# Shaping a nanobody against an AbrB-family domain

A tyrosine on one of the target's strands offers a binder two kinds of grip: an aromatic ring to lean on and a backbone open to hydrogen bonds. The target is an AbrB/MazE/SpoVT family DNA-binding domain-containing protein from Priestia megaterium, and the binder is a nanobody. All structures and binding outcomes here are computed predictions, and none comes from an assay.

Target sequence: MKTTGIMRIVDTRGRIVIPTELRNILSIRNKDILKINTNGQQVIFKKHNFINAALEMGYRYHAIDSKGRVIIPEDIRAQLDIKSKNSVLIYVDGDFLILEKNTSKE

Starting nanobody: EVQLVESGGGQVETGGSLRLSCQASGSTDTISLVAWFRQRPGKEREFVATIFYATGKTTYGSSVKGRFTISRDNAKSTVYLQMNSLKPEDTAVYYCYANSTRPVSWGQGTQVTVSS

Folding the sequences together gives this model.
Amino acid sequence: MKTTGIMRIVDTRGRIVIPTELRNILSIRNKDILKINTNGQQVIFKKHNFINAALEMGYRYHAIDSKGRVIIPEDIRAQLDIKSKNSVLIYVDGDFLILEKNTSKE
Amino acid sequence: EVQLVESGGGQVETGGSLRLSCQASGSTDTISLVAWFRQRPGKEREFVATIFYATGKTTYGSSVKGRFTISRDNAKSTVYLQMNSLKPEDTAVYYCYANSTRPVSWGQGTQVTVSS
Repeated sequence: MKTTGIMRIVDTRGRIVIPTELRNILSIRNKDILKINTNGQQVIFKKHNFINAALEMGYRYHAIDSKGRVIIPEDIRAQLDIKSKNSVLIYVDGDFLILEKNTSKE
Repeated sequence: EVQLVESGGGQVETGGSLRLSCQASGSTDTISLVAWFRQRPGKEREFVATIFYATGKTTYGSSVKGRFTISRDNAKSTVYLQMNSLKPEDTAVYYCYANSTRPVSWGQGTQVTVSS
């Protein structure tokens, strides 16, 4: 299932608020760990499954806080040219939370 | 940034124990987890253990579960790997690794050699 994109603003610390609707779909709660990577165009988050214990190199791991915020790692933000106060689109696609730069109409 | 320094490596007999230390410095308030990886001769780096800072939860690779324990001393910005019941196949270079809000950090590694 793929949801309609929701626009959000990256804060001054590089965090993004994940909308409550999307957190409910993915069963993401305070202090859950999100596994984070990029395909070069999008930031991809997935709730980390502790049944498969190993960390995978190439992924970043950060907790979601009590206000639904998660960091977009600094190097991933640099690679995708995502800056503080930029807008991004956030949506769910299957078990993944997808974040991408808000595309201009051009 | 985050710098990591490992210590505690060395030579030990099969069945013995060692404790590795990883001391973090720099922007340590940005760390989300510390993990240990190891590289056995002729192999790629493999996951050993991690501790997540937000929850204190620990996870272990299957080959070390029940024998190794990762722990953290918040006051000293130090993470430990207690290695018990060591086997020759645990011989490797052990690397400390940190995820943070900045690019990931690796230590330079510490050699562990388990003799038969």

Numbering runs sequentially along each chain, without an antibody scheme. The tyrosine is target Y61. Each candidate makes one substitution in the incumbent, the best design so far, and is compared with it.

## The CDR2 loop

What does F to L at position 52 do to the starting design? Predicted binding is greatly reduced. The binder's F52 rests against target I33, F50, L55 and Y61, while the leucine version yields no reliable complex. A smaller, nonaromatic side chain probably cannot span this hydrophobic patch.

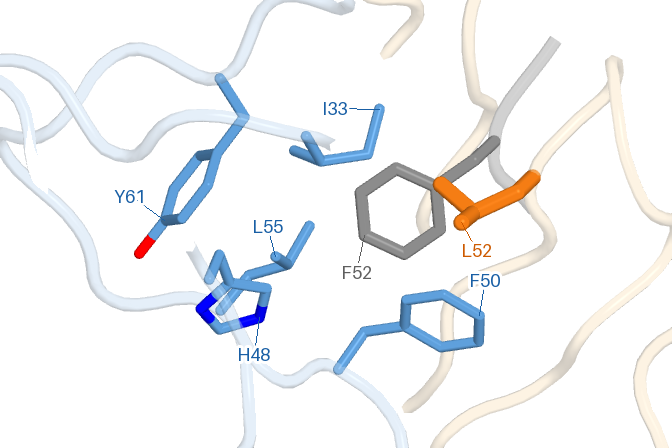
F to L at position 52 beside target I33, H48, F50, L55 and Y61, with the old side chain gray, the new one orange and target residues blue. Here and below, any dashes link polar atoms that lie close in one sampled model; the discussion ignores those that don't recur across predictions.

How does T to I at position 55 fare? It improves predicted binding greatly. Threonine only grazes target K31, whereas isoleucine packs against K31, I33 and F50. Replacing a hydroxyl with more hydrocarbon plausibly extends the hydrophobic contact. This candidate becomes the incumbent.

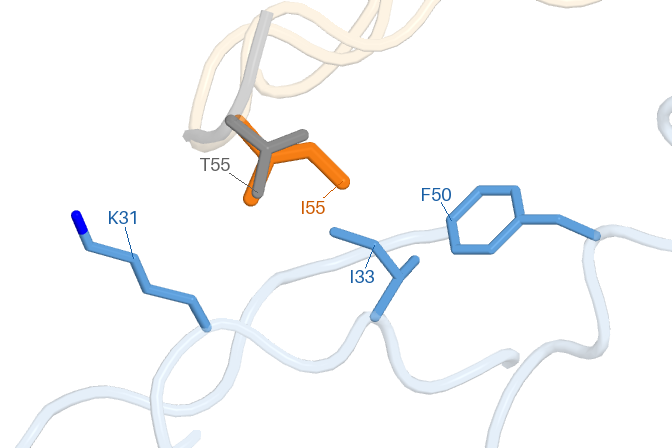
T to I at position 55, with target K31, I33 and F50.

With I55 in the binder, what comes of F to L at position 52? Again, predicted binding is sharply reduced. The phenylalanine now also reaches target H48, and leucine leaves no dependable pose. The nearby isoleucine evidently cannot stand in for the ring.

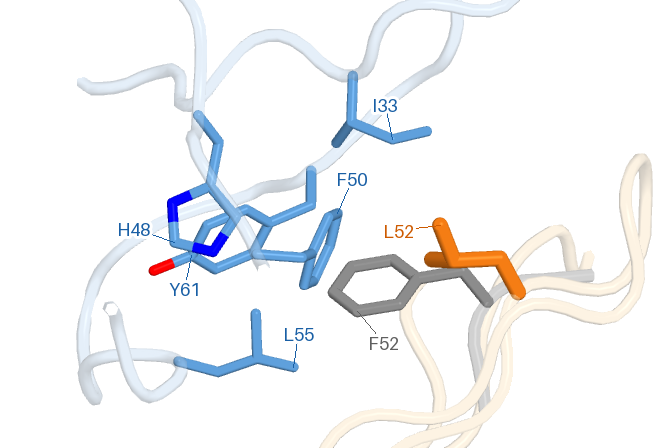
F to L at position 52, with target I33, H48, F50, L55 and Y61.

## Around CDR1 and CDR2

What follows from A to I at position 35, in CDR1? A large reduction in predicted binding. Alanine just brushes target L55, and with isoleucine no trustworthy complex emerges. There may be too little room here for a branched side chain.

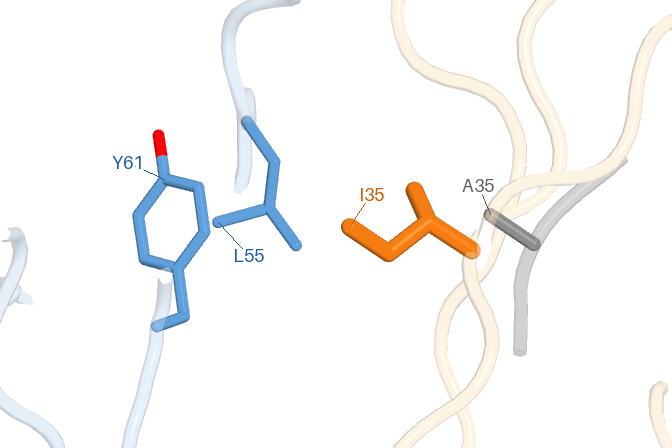
A to I at position 35, with target L55 and Y61.

Does G to D at position 56, in CDR2, matter? Predicted binding is essentially unchanged. Neither residue keeps a steady contact with the target, so the new charge seems to have nothing to act on. The incumbent keeps its glycine.

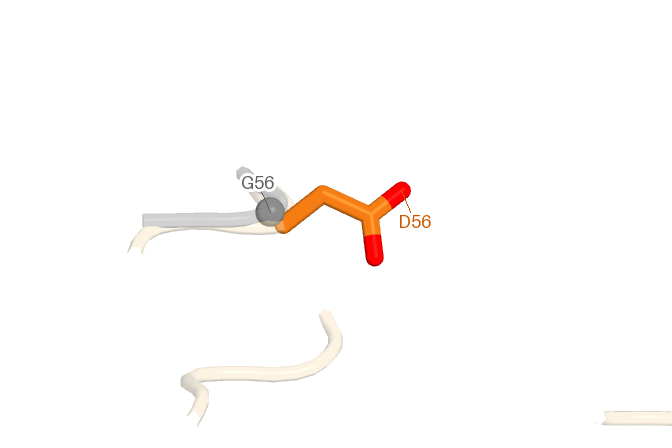
G to D at position 56, with no target residue close enough to draw.

What is the effect of L to Y at position 33, in CDR1? Predicted binding is much reduced. Leucine nestles against target L55 and Y61, but the tyrosine version finds no convincing placement. Its longer, rigid ring may crowd the site.

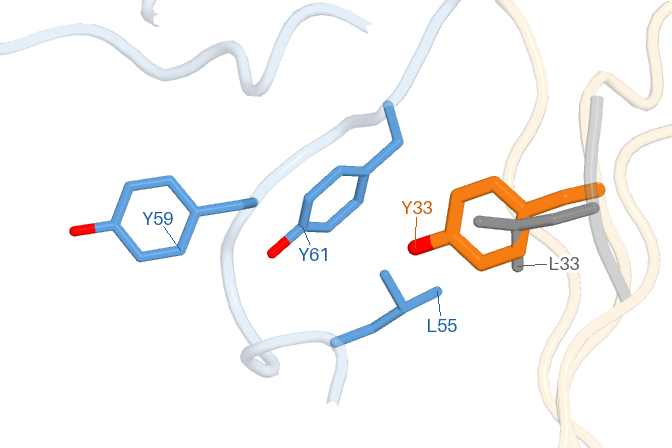
L to Y at position 33, with target L55, Y59 and Y61.

And S to A at position 32, next door? This reduces predicted binding. Serine hydrogen-bonds to the backbone of target Y61 and lies against H62, while alanine only skims both. The lost hydroxyl is the likely cause, and a new bond from binder N99 to the target Y59 backbone does not compensate.

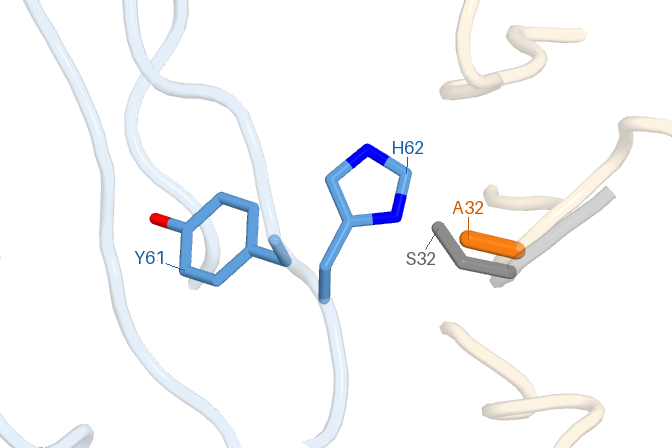
S to A at position 32, with target Y61 and H62.

Where does I to R at position 55 lead? To greatly reduced predicted binding. Arginine still touches target K31 but gives up isoleucine's contacts with I33 and F50. A positive, flexible side chain seems a poor match for a hydrophobic patch bordered by lysine.

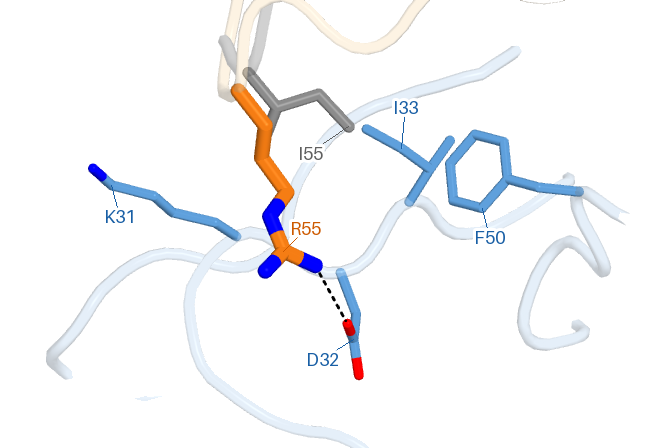
I to R at position 55, with target K31, D32, I33 and F50.

What about T to S at position 50, in CDR2? Predicted binding is reduced. Both residues touch target L55, and binder T59 even gains contact with target F50, so the contacts do not explain the loss. Threonine's methyl group may make the fit snugger.

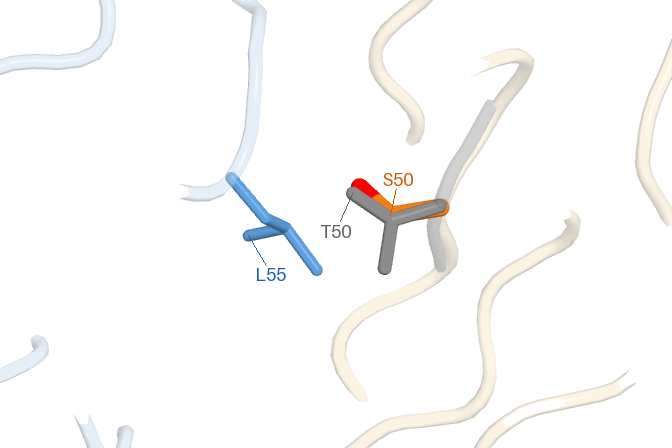
T to S at position 50, with target L55.

## The strand face and neighboring loop

How does Y to N at position 97, in CDR3, turn out? Predicted binding is reduced by a wide margin. Tyrosine lies against target L55, and asparagine gives no reliable pose. A short polar side chain presumably leaves that leucine poorly covered.

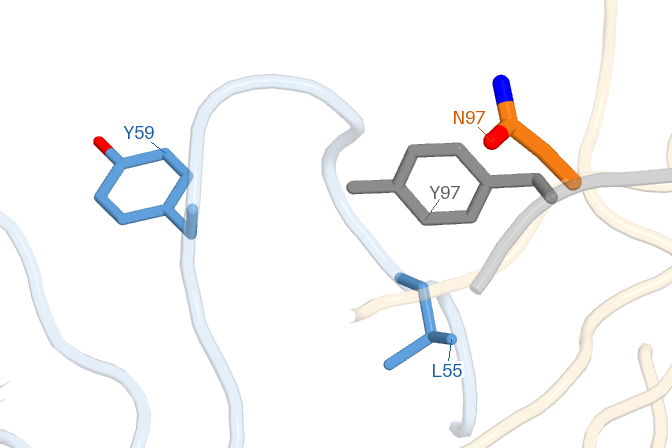
Y to N at position 97, with target L55 and Y59.

What happens with N to E at position 99, also in CDR3? Predicted binding is strongly reduced. Glutamate packs against target R60 and forms a salt bridge with it, but loses asparagine's hydrogen bond to the Y61 backbone. Binder S32, F52 and P103 also lose contacts with target H62, Y61 and D75, respectively. The charge pair apparently comes at the cost of the wider fit.

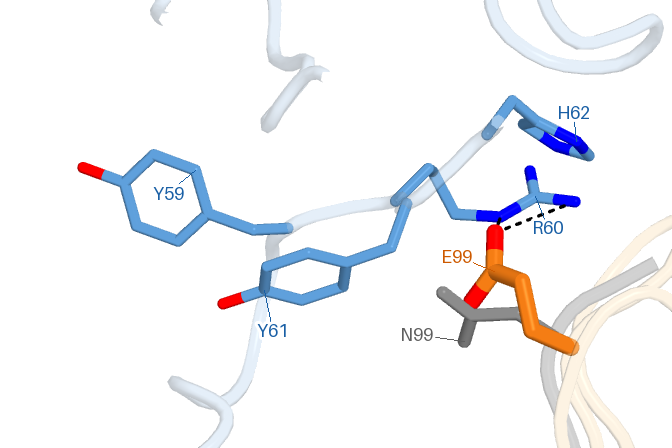
N to E at position 99, with target Y59, R60, Y61 and H62.

What does S to F at position 32 bring? Much reduced predicted binding. The ring touches target I33, Y61, H62 and A63, but serine's hydrogen bond is gone. Binder F52 loses target L55 and Y61, and binder P103 loses target D75. As with alanine, the missing hydroxyl probably matters, and the added bulk may push the partners out of alignment.

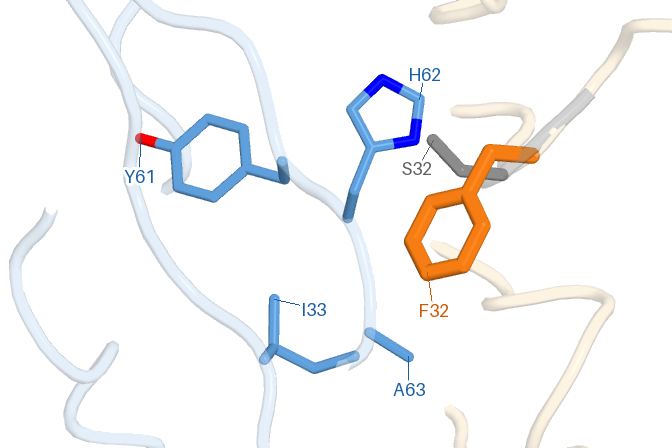
S to F at position 32, with target I33, Y61, H62 and A63.

How does Y to S at position 97 compare with the incumbent? It heavily reduces predicted binding. Tyrosine's packing against target L55 gives way to an uncertain pose. Together with the asparagine result, this suggests that a polar group without the ring is not enough.

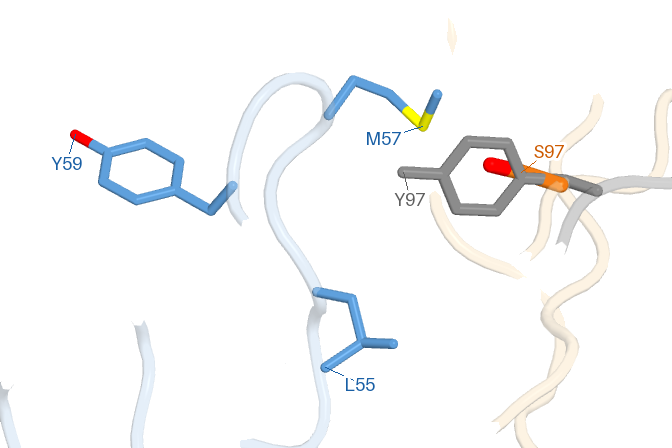
Y to S at position 97, with target L55, M57 and Y59.

## The CDR2 and CDR3 flanks

What results from I to V at position 55? Predicted binding is reduced. Valine retains target K31 but misses I33 and F50. Since threonine and arginine also miss that pair, the position appears to need both hydrophobic character and sufficient reach.

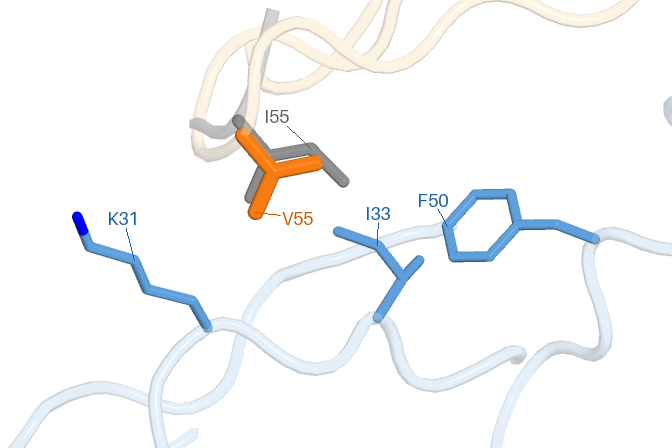
I to V at position 55, with target K31, I33 and F50.

And T to N at position 59, in CDR2? The reduction in predicted binding is large. Both residues contact target A53, but only threonine hydrogen-bonds to its backbone, and binder F47 loses its contact with A53 too. Asparagine's polar atoms probably sit in the wrong place to hold this loop.

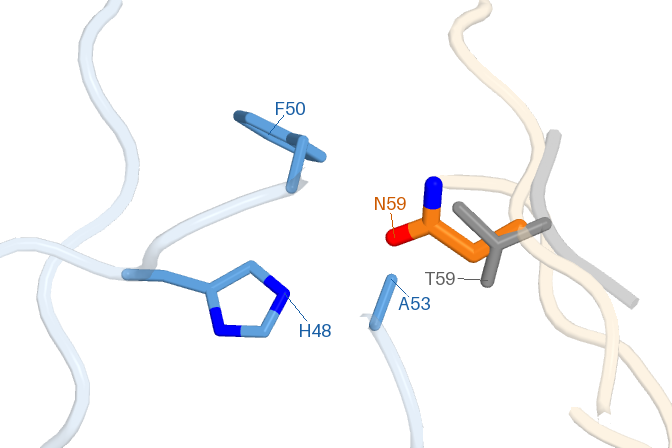
T to N at position 59, with target H48, F50 and A53.

What does P to G at position 103, in CDR3, change? Predicted binding is improved. Proline packs against target D75, whereas glycine only grazes R60, P73 and D75. Binder R102 gains a backbone-to-backbone hydrogen bond with target D75, and binder S32 gains a hydrogen bond to target H62, while binder S100 and R102 lose their backbone bonds to target R60. Glycine's flexibility may let the loop settle more favorably. This candidate becomes the incumbent.

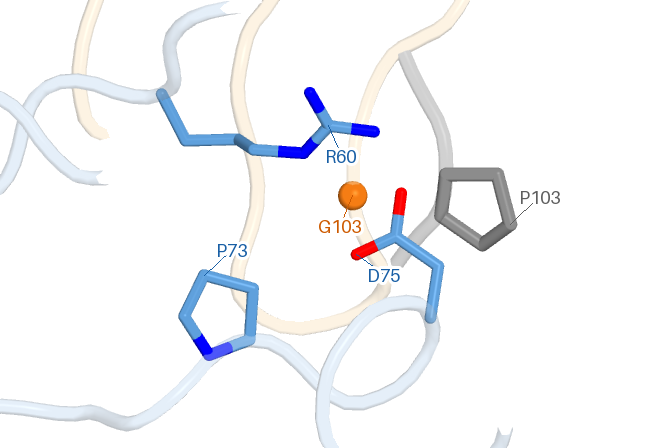
P to G at position 103, with target R60, P73 and D75.

How does F to V at position 52 perform? Predicted binding ends up greatly reduced. Valine keeps target I33 and F50 but loses H48, L55 and Y61. Binder I55 also loses target I33 and F50, and binder F47 loses target A53. New contacts from binder F37 to target L55 and binder R45 to target M57 suggest a shifted pose. Like leucine, valine seems unable to fill the ring's place.

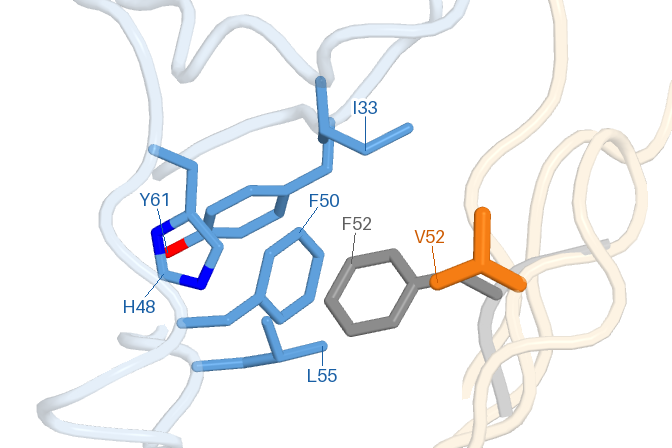
F to V at position 52, with target I33, H48, F50, L55 and Y61.

## What the target asks of a binder

The best design carries T to I at position 55 and P to G at position 103. Its predicted binding is greatly improved over the start, and its interface is modelled with confidence.

Final nanobody: EVQLVESGGGQVETGGSLRLSCQASGSTDTISLVAWFRQRPGKEREFVATIFYAIGKTTYGSSVKGRFTISRDNAKSTVYLQMNSLKPEDTAVYYCYANSTRGVSWGQGTQVTVSS

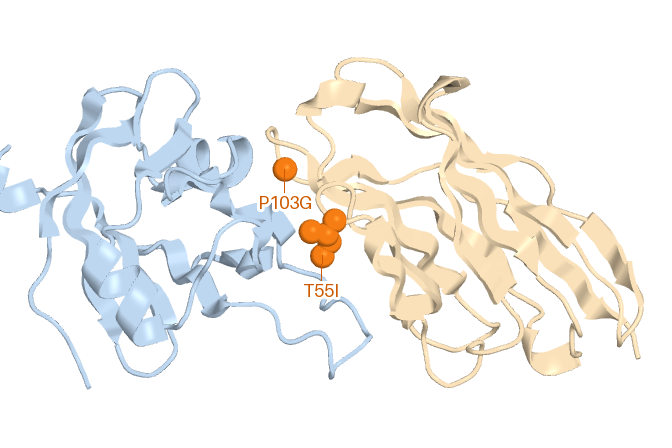
The final complex, with the target pale blue, the binder pale orange and side chains that differ from the start as orange spheres.

The predictions favor close-fitting hydrophobic cover for target I33, F50, L55 and Y61. The binder supplies this with an aromatic ring at 52, isoleucine at 55, leucine at 33 and threonine at 50, with a small residue at 35. Tyrosine is preferred at 97, where in the final design it hydrogen-bonds to the target Y59 backbone. Binder framework residues F37 and W106 cover target M57, and F47 covers target A53 to L55, though none of the three was varied.

They also favor short polar side chains that meet the target's backbone: binder S32 and N99 at target Y61, and binder T59 at target A53. Glycine is preferred over proline at 103, in a loop that pairs backbones with target E74 and D75 and whose R102 forms a salt bridge with E74.

The changes to avoid, on these predictions, are shrinking binder positions 50, 52, 55 or 97, adding bulk at 32, 33 or 35, placing a positive charge at 55, and giving up a hydrogen bond to the target's backbone at 32, 59 or 99, even in exchange for more packing or a salt bridge.